The target was a bacteriocin-protection protein from the Terrabacteria group, or possibly one domain of it. Its binding site centred on the largely hydrophobic N-terminal segment and the helix that follows, bordered by nearby loops and strands.

The target's sequence: MILFPDAAAWRDWLADHHGTDTEVWVVLAKKGTTEPTSLTYEQALEEALCYGWIDGLTRRRDAGTYLQRYTPRRPRSAWSARNVARVARLREQGRMQPAGLAAAERRCAPRPAPGETR

The starting binder, a nanobody: QWQLVESGGGLVQAGGSLRLSCTASGFTVSDFQMGWYRQTAGNEREWVAFIIGRSYKSYADSVKGRFTISRDNAKNTVYLQMNSLKPEDTAVYYCAAFPNTVDGDIHWGQGTPVTVSS

The predicted pose of the binder on its target:
């Protein structure tokens, strides 16, 4: 579990760790919370998508915050229509990083079907 | 039962240095994410720096390159080395401990005042 005070701190962590870490539980602010963190769900997800990471499970924490698991996207994972739209917008804004662009392209390249399996 | 005690605050001239200390009792600082916040009169607390594990450190933009957070686990103490101080660094500085687990309370110190004169 890590408390990032804001989106910039979360982005800095992703820049340093997106290629080496396999998960992190992030403290997110509920509506109206600015202390000890102002990092919202939308902000956290947008930064994660820039580096090819995705949100997962949630857990309770306290009245002002909750926890959300972030992991690297698996190759060829299914993407929600919302996340496809988010990535398109992030790309137009110039915010996507090489790892995020690679993850977005892998979702569009179906696995070659082996003739003997699946 | 558990406490955080800040020390090292005071009056210093612009361009000067101070080292703040935060000593924990009742818990082990290495089990927590440790951070520094500061507050000026009439404003919300502002994040300054945090340290996770042995070596991951993050800083607010306003203090990058001037402030260094560190941890001495043998002394159960966290430091904030503040160099090249400016009048806008004048605030009450608070040490905080955020648990590394999903359950647990945030521990706050009482604060140590820092005044930077021009």
């Amino acid at each position: 579990m890590i408390l990032f005070p804001d989106a910039a701190a979360w982005r800095d962590w992703l820049a340093d760790h997106h290629g080496t870490d396999t998960e992190v539980w992030v403290v997110l602010a509920k509506k109206g919370t600015t202390e000890p963190t102002s990092l919202t769900y939308e902000q956290a997800l947008e930064e994660a998508l820039c580096y090819g990471w995705i949100d997962g499970l949630t857990r309770r924490r306290d009245a002002g915050t909750y926890l959300q698991r972030y992991t690297p996207r698996r190759p060829r994972s299914a993407w929600s229509a919302r996340n496809v739209a988010r990535v398109a917008r992030l790309r137009e804004q110039g915010r996507m990083q090489p790892a995020g662009l690679a993850a977005a392209e892998r979702r569009c390249a179906p696995r070659p079907a082996p003739g003997e399996t699946r | 039962q558990w406490q955080l005690v800040e020390s090292g605050g005071g009056l210093v001239q612009a361009g000067g240095s101070l080292r703040l200390s935060c000593t924990a009792s009742g818990f082990t600082v290495s089990d927590f994410q440790m951070g520094w916040y500061r507050q000026t009169a009439g404003n919300e607390r502002e994040w300054v720096a945090f340290i996770i594990g042995r070596s991951y450190k993050s800083y607010a933009d306003s203090v990058k390159g001037r402030f260094t957070i560190s941890r001495d686990n043998a002394k159960n103490t966290v430091y904030l080395q503040m160099n090249s101080l400016k009048p806008e660094d004048t605030a009450v500085y608070y040490c905080a401990a955020f648990p590394n687990t999903v359950d647990g309370d945030i521990h706050w110190g009482q604060g140590t005042p820092v005044t930077v004169s021009s």

Nothing here was measured at the bench; all structures and outcomes were computed. Residues are numbered sequentially along each chain, not by an antibody scheme.

In the starting model, the binder's Gln33 and Phe98 met target Leu3, while its Trp47, Phe50 and Ile52 covered target Ile2, Phe4, Pro5 and Ala9. Along the helix, binder Tyr56 lay against target Trp13 and His17, with a hydrogen bond to the Trp13 backbone, and binder Lys64 paired with target Asp12. A script chose the changes, always in the binder, and each variant was compared with the best design so far, the incumbent.

The first variant, Phe32Asn/Asn100Leu, came out ahead in the prediction. Position 32, in CDR1, had no lasting contact with either side chain, and position 100, in CDR3, only grazed target Met1. The gains lay elsewhere: binder Phe50 reached target Ile2, and the backbone of binder Gly104 hydrogen-bonded to target Arg61. The effect was presumably indirect and could not be assigned to either change. Both were carried forward.

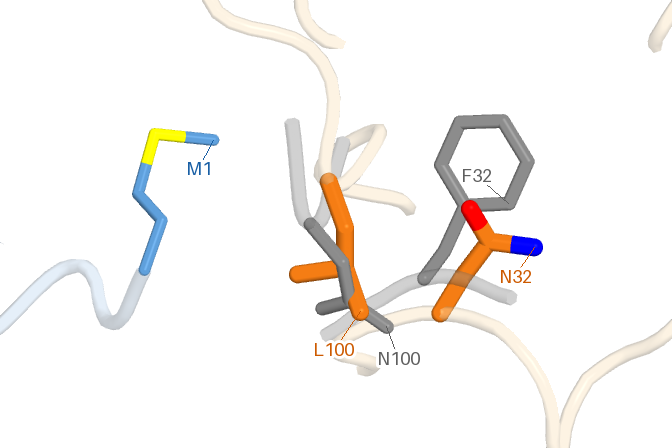
Phe32Asn/Asn100Leu is shown with target Met1, with old side chains in gray, new ones in orange and the target in blue. Only one of the repeated predictions is pictured each time, with dashes for its possible hydrogen bonds; the text goes by what most predictions agree on, which may be fewer bonds.

Ser58Asp/Phe98Pro was predicted to be severely damaging. In the incumbent, Ser58 of CDR2 brushed target Ala9 and Phe98 of CDR3 rested on target Leu3; the variant could not be placed reliably at all. Proline removes the aromatic ring and restricts the backbone, while aspartate brings charge toward an already acidic helix, so either could have been responsible.

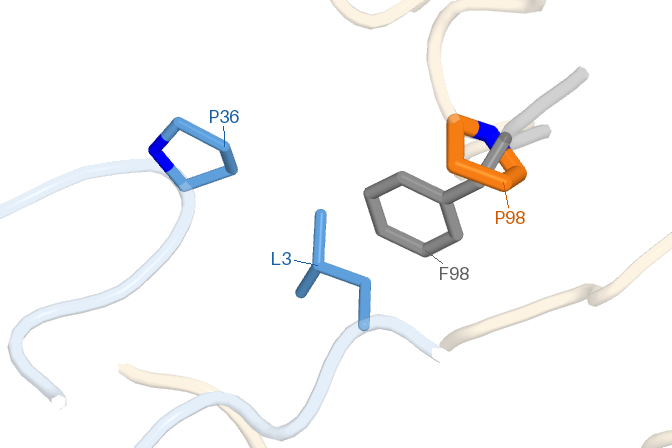
Phe98Pro is laid onto the earlier design's pose, beside target Leu3 and Pro36.

Phe98Ile/Asp103Glu was predicted to be neutral, and the incumbent stayed. Isoleucine took over the contact with target Leu3, and the longer acid at CDR3 position 103 still only skimmed target Arg61. A backbone hydrogen bond also appeared between binder Arg45 and target Glu35. In this setting, a branched aliphatic side chain could apparently stand in for the ring.

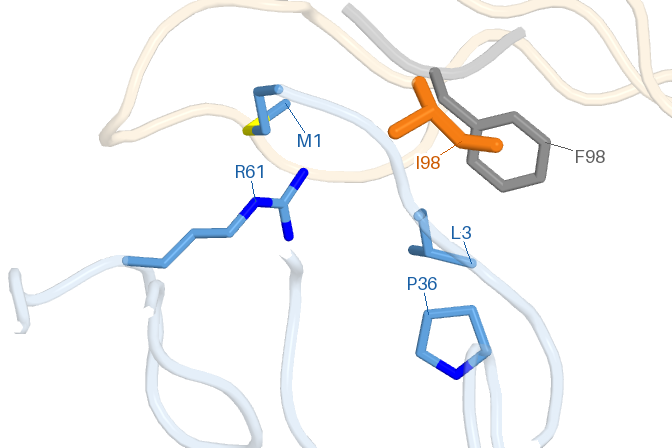
Phe98Ile appears with target Met1, Leu3, Pro36 and Arg61.

With Ile52Leu/Phe98Leu, the design came out far behind in the prediction. Yet Leu52, in CDR2, still touched target Ile2, and Leu98 still touched target Leu3, so the contacts did not explain the loss. Leucine branches farther from the backbone than isoleucine, and shape may have mattered at one position or both.

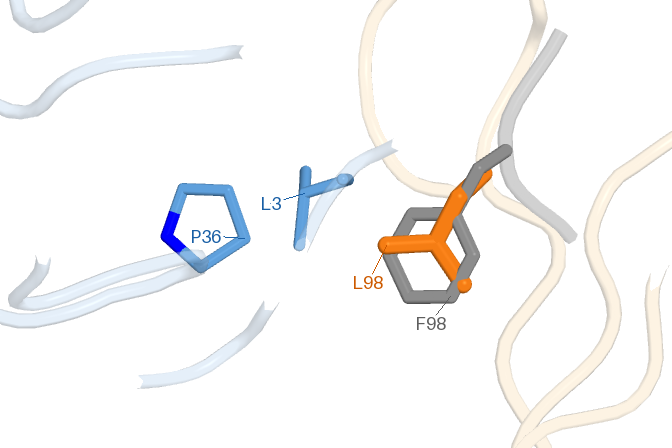
Phe98Leu is seen beside target Leu3 and Pro36.

Tyr56Phe was predicted to impair binding. This CDR2 ring kept target Trp13 and His17 and added contacts with Asp12 and Asp16, while binder Phe50 lost target Ile2. Touching more residues was evidently not enough. The change removes only a hydroxyl, which may suit this polar, acidic face of the helix better than a bare ring does.

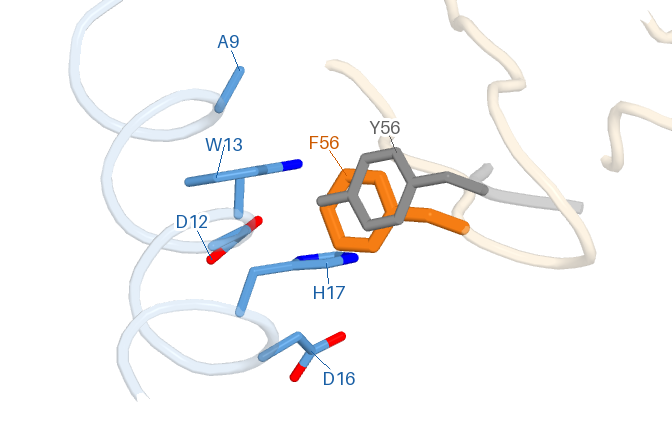
Tyr56Phe is drawn with target Ala9, Asp12, Trp13, Asp16 and His17.

The prediction for Phe50Lys/Asp103Ile was strongly deleterious, with no dependable pose. Phe50 of CDR2 had covered target Ile2, Phe4 and Pro5, whereas Asp103 had hardly reached target Arg61. Burying a charge against three nonpolar residues is costly, which made the lysine the likelier cause, although it was not tested alone.

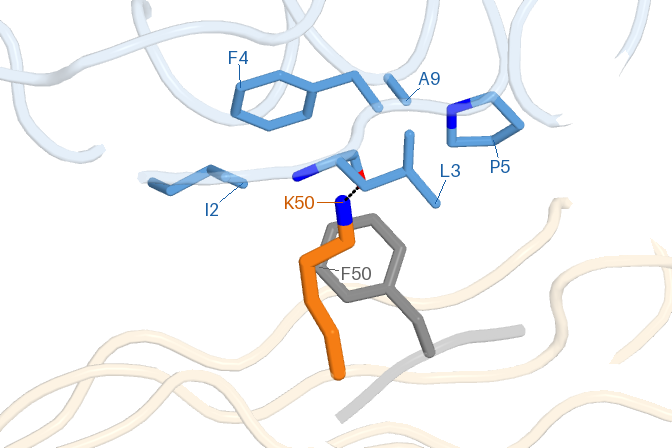
Phe50Lys is shown among target Ile2, Leu3, Phe4, Pro5 and Ala9.

Gln33Trp/Ile52Tyr fell far behind in the prediction and likewise gave no convincing complex. Gln33, in CDR1, had both leaned on target Leu3 and hydrogen-bonded to its backbone, and Ile52 had met the neighbouring target Ile2. Two larger aromatic side chains may have crowded this short stretch.

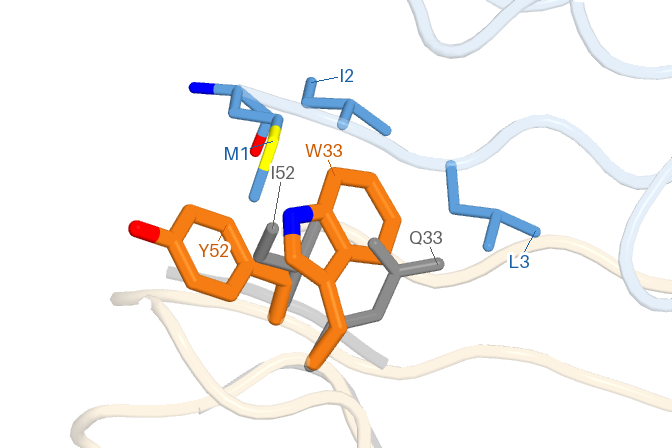
Gln33Trp/Ile52Tyr is overlaid on the earlier design's pose, with target Met1, Ile2 and Leu3.

The single change Gln33Ile was predicted to be damaging. The nanobody adopted a different pose, in which position 33 had left target Leu3 for Val84 and Ala88. An isoleucine side chain cannot form a hydrogen bond, which suggested that glutamine's bond to the target backbone had helped to position the binder.

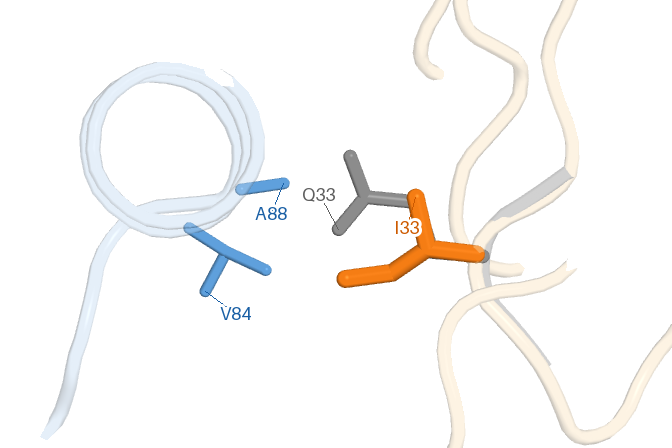
Gln33Ile appears near target Val84 and Ala88, with the old binder laid onto the new pose.

Val102Pro was predicted to improve binding, and it joined the incumbent. Proline lay against target Leu67 just as valine had, so no new contact accounted for the gain. Its ring limits backbone rotation and may have held CDR3 in a shape suited to the site, while still offering a nonpolar surface.

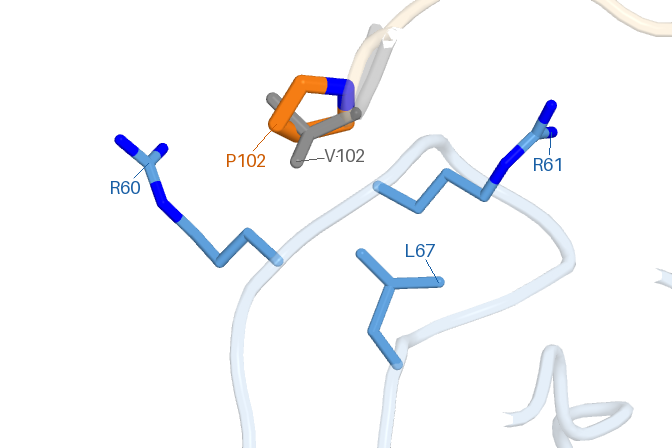
Val102Pro is shown with target Arg60, Arg61 and Leu67.

On that background, Tyr56Phe/Lys57Thr came out behind in the prediction. The ring again extended its contacts from target Trp13 and His17 to Asp12 and Asp16, and binder Trp108 lost target Glu35. Neither lysine nor threonine at CDR2 position 57 engaged the target consistently. The result resembled that of removing the hydroxyl alone.

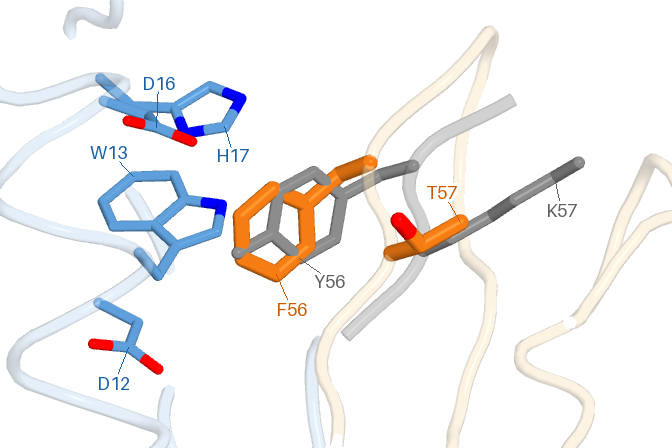
Tyr56Phe/Lys57Thr is drawn beside target Asp12, Trp13, Asp16 and His17.

Ser55Gly/Ile106Leu was predicted to be advantageous, and both changes were kept. In CDR3, Ile106 had by then only grazed target Pro36, but leucine settled against both Pro36 and Leu3. Binder Tyr56 gained target Asp16, and the Pro102 backbone gained a hydrogen bond to target Arg61. In exchange, binder Tyr37, Arg45 and Trp108 gave up contacts with target Glu35 and Pro36. Fuller packing around Leu3 was a plausible reason, though Gly55, with no stable contact of its own, might have helped by relaxing the CDR2 turn.

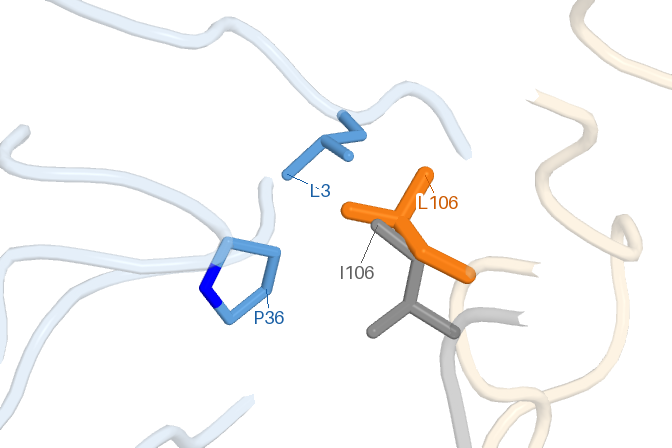
Ile106Leu is seen with target Leu3 and Pro36.

Ser58Ile/Phe98Leu was predicted to impair binding severely. In the new incumbent, Phe98 reached target Met1, Leu3, Val27 and Arg61; leucine retained only Leu3. Position 58 went from brushing target Ala9 to lying on Pro5, and binder Phe50 traded target Ile2 and Phe4 for Leu3. New hydrogen bonds from binder Trp47 and Tyr56 apparently could not make up for the disturbed hydrophobic centre.

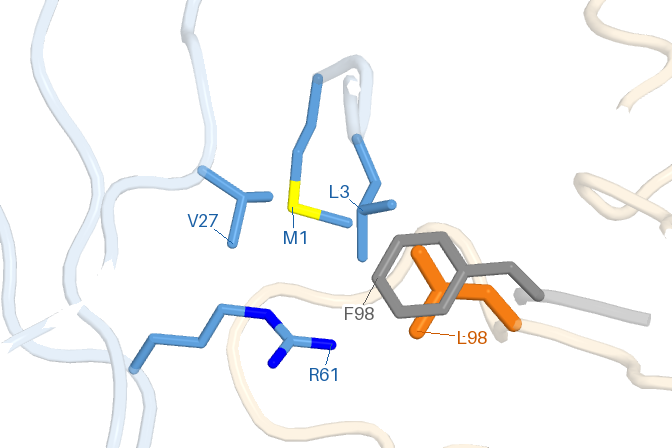
Phe98Leu is shown among target Met1, Leu3, Val27 and Arg61.

The prediction put Gln33Trp/Pro102Tyr far behind the incumbent. Tryptophan preserved both the packing and the hydrogen bond at target Leu3. Tyr102 replaced proline's backbone bond to target Arg61 with a hydrogen bond to Arg59 and contact with Leu67. Meanwhile, binder Phe50 lost target Ile2 and binder Leu106 lost target Leu3, so added bulk or a looser CDR3 may have unsettled the neighbours.

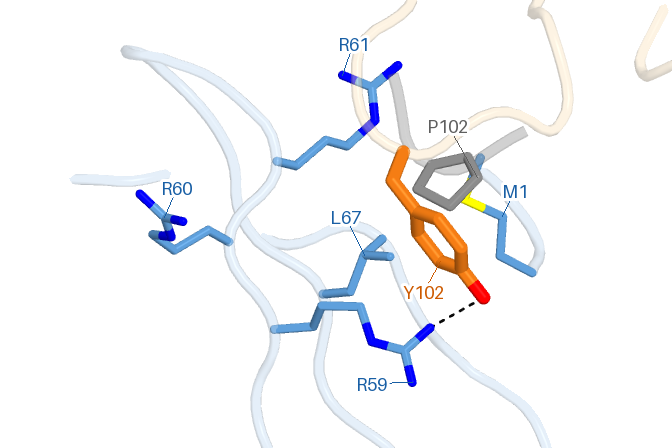
Pro102Tyr appears with target Met1, Arg59, Arg60, Arg61 and Leu67.

Tyr56Phe/Lys57Thr, repeated on this incumbent, was predicted to be highly deleterious. Here Tyr56 had a hydrogen bond to the backbone of target Trp13. Phenylalanine lost it while staying against Trp13, Asp16 and His17, and position 57 remained without a regular partner. The missing bond probably contributed to the loss.

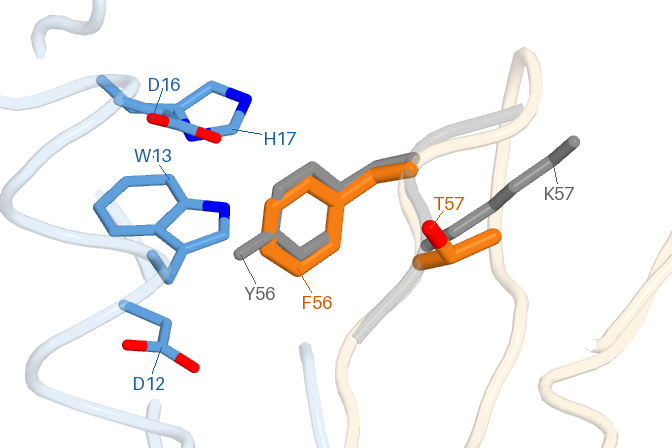
Tyr56Phe/Lys57Thr is shown with target Asp12, Trp13, Asp16 and His17.

Asp103Gln/Gly104Trp was predicted to be very damaging. Position 103 gave up its negative charge and its faint contact with target Arg61, while Trp104 kept glycine's backbone hydrogen bond to that arginine. Elsewhere in CDR3, Pro102 lost its own bond to target Arg61, and Leu106 came away from target Leu3. A bulky side chain in place of glycine may have distorted the loop, though the lost charge could also have counted.

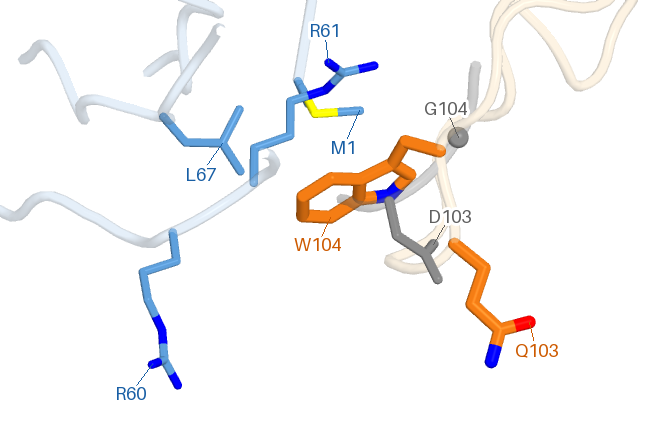
Asp103Gln/Gly104Trp is drawn with target Met1, Arg60, Arg61 and Leu67.

Tyr56Phe by itself came out behind in the prediction, though by less than when paired with Lys57Thr on this incumbent, which suggested an extra cost from the threonine here. The ring's packing survived and the bond to target Trp13 did not; relief of a close approach between binder Asp61 and target Asp12, both negative, failed to compensate. Tyrosine had been preferred even in incumbents without that bond, so the hydroxyl's polarity may have mattered more broadly.

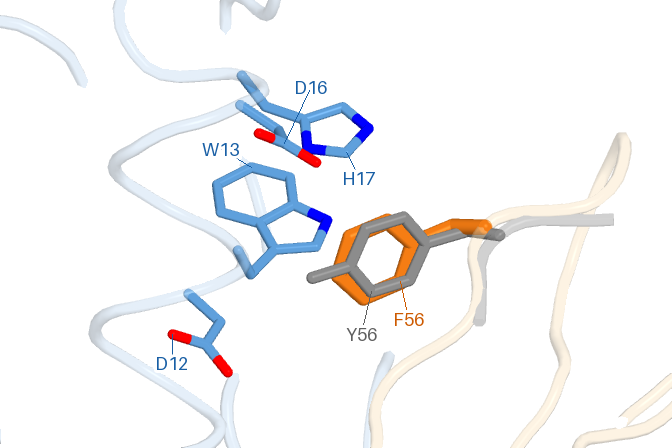
Tyr56Phe is seen beside target Asp12, Trp13, Asp16 and His17.

Phe50Asn/Tyr56His was predicted to impair binding greatly, and no reliable pose emerged. Asparagine offered a small polar group where Phe50 had covered target Ile2, Phe4 and Pro5. Histidine, shorter than tyrosine, may have been unable to reach the backbone of target Trp13 while lying against Asp16 and His17. The two effects could not be separated.

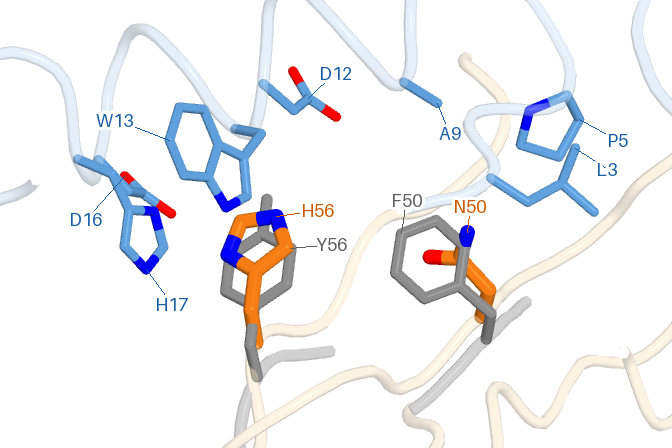
Phe50Asn/Tyr56His appears with target Leu3, Pro5, Ala9, Asp12, Trp13, Asp16 and His17.

Ser30Glu/Tyr56Phe came out far behind in the prediction. Phe56 once more lacked the bond to target Trp13, although it added contact with target Asp12, and binder Asp61 no longer sat close to that acid. Position 30, in CDR1, had no consistent partner as serine or glutamate, so the contacts left it unclear why the pair fared worse than Tyr56Phe alone.

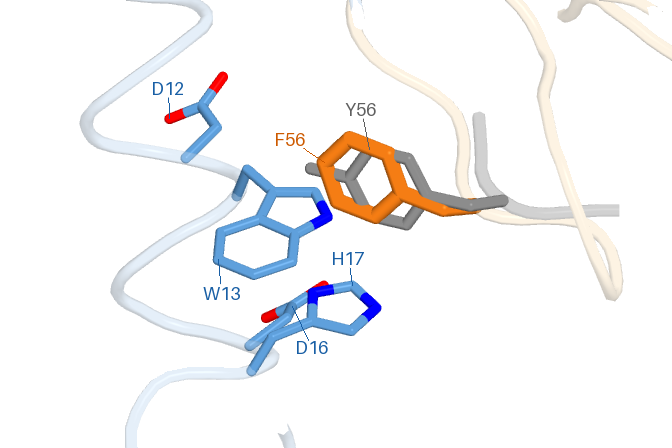
Tyr56Phe is shown among target Asp12, Trp13, Asp16 and His17.

Ile52Trp/Phe98Tyr was predicted to be strongly deleterious, leaving the binder's placement uncertain. Ile52 had fitted against target Ile2, and Phe98 among target Met1, Leu3, Val27 and Arg61. Tryptophan may have been too large for the first spot, and tyrosine's hydroxyl may have lacked room or a partner in the second.

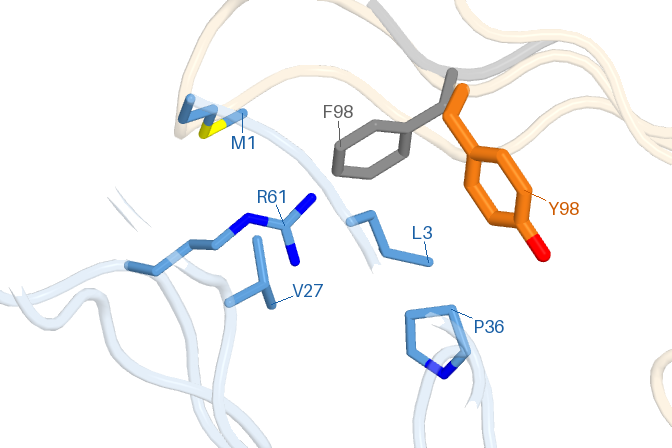
Phe98Tyr is drawn with target Met1, Leu3, Val27, Pro36 and Arg61.

The best design overall carried Phe32Asn/Ser55Gly/Asn100Leu/Val102Pro/Ile106Leu. It came out far ahead of the starting nanobody in the prediction, with a confidently modelled interface.

Its sequence: QWQLVESGGGLVQAGGSLRLSCTASGFTVSDNQMGWYRQTAGNEREWVAFIIGRGYKSYADSVKGRFTISRDNAKNTVYLQMNSLKPEDTAVYYCAAFPLTPDGDLHWGQGTPVTVSS

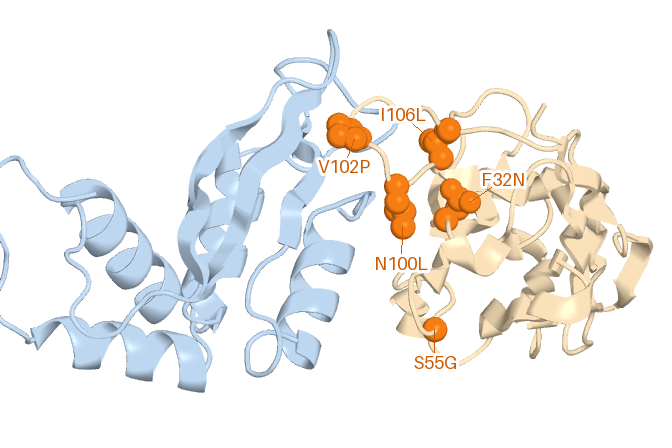
The whole final complex is shown with the target in pale blue, the binder in pale orange and the side chains that differ from the start as orange spheres.

Taken together, the predictions favoured a close-fitting nonpolar cover for the target's N-terminal segment. On the binder, that meant Trp47, Phe50, Ile52 and Phe98, although isoleucine was tolerated at 98 in one early pair. Polar groups accompanied this cover: Gln33 bonded to the backbone of target Leu3, and Tyr56 lay along the helix, where it was preferred to phenylalanine every time. Salt bridges from binder Lys64 to target Asp12 and from binder Asp105 to target Arg61 were also modelled but, like Trp47, never tested.

In CDR3, the predictions favoured proline at 102 and a loop whose backbone met target Arg61 at positions 102 and 104, with Leu106 spanning target Leu3 and Pro36. That leucine arrived with Gly55, as Leu100 did with Asn32, so their separate contributions remained unknown.

The clearest things to avoid were removing the hydroxyl at binder position 56 and putting isoleucine at 33. Paired changes also argued, less directly, against polar or charged side chains at 50, large aromatics at 33, 52, 102 and 104, and leucine, proline or tyrosine at 98.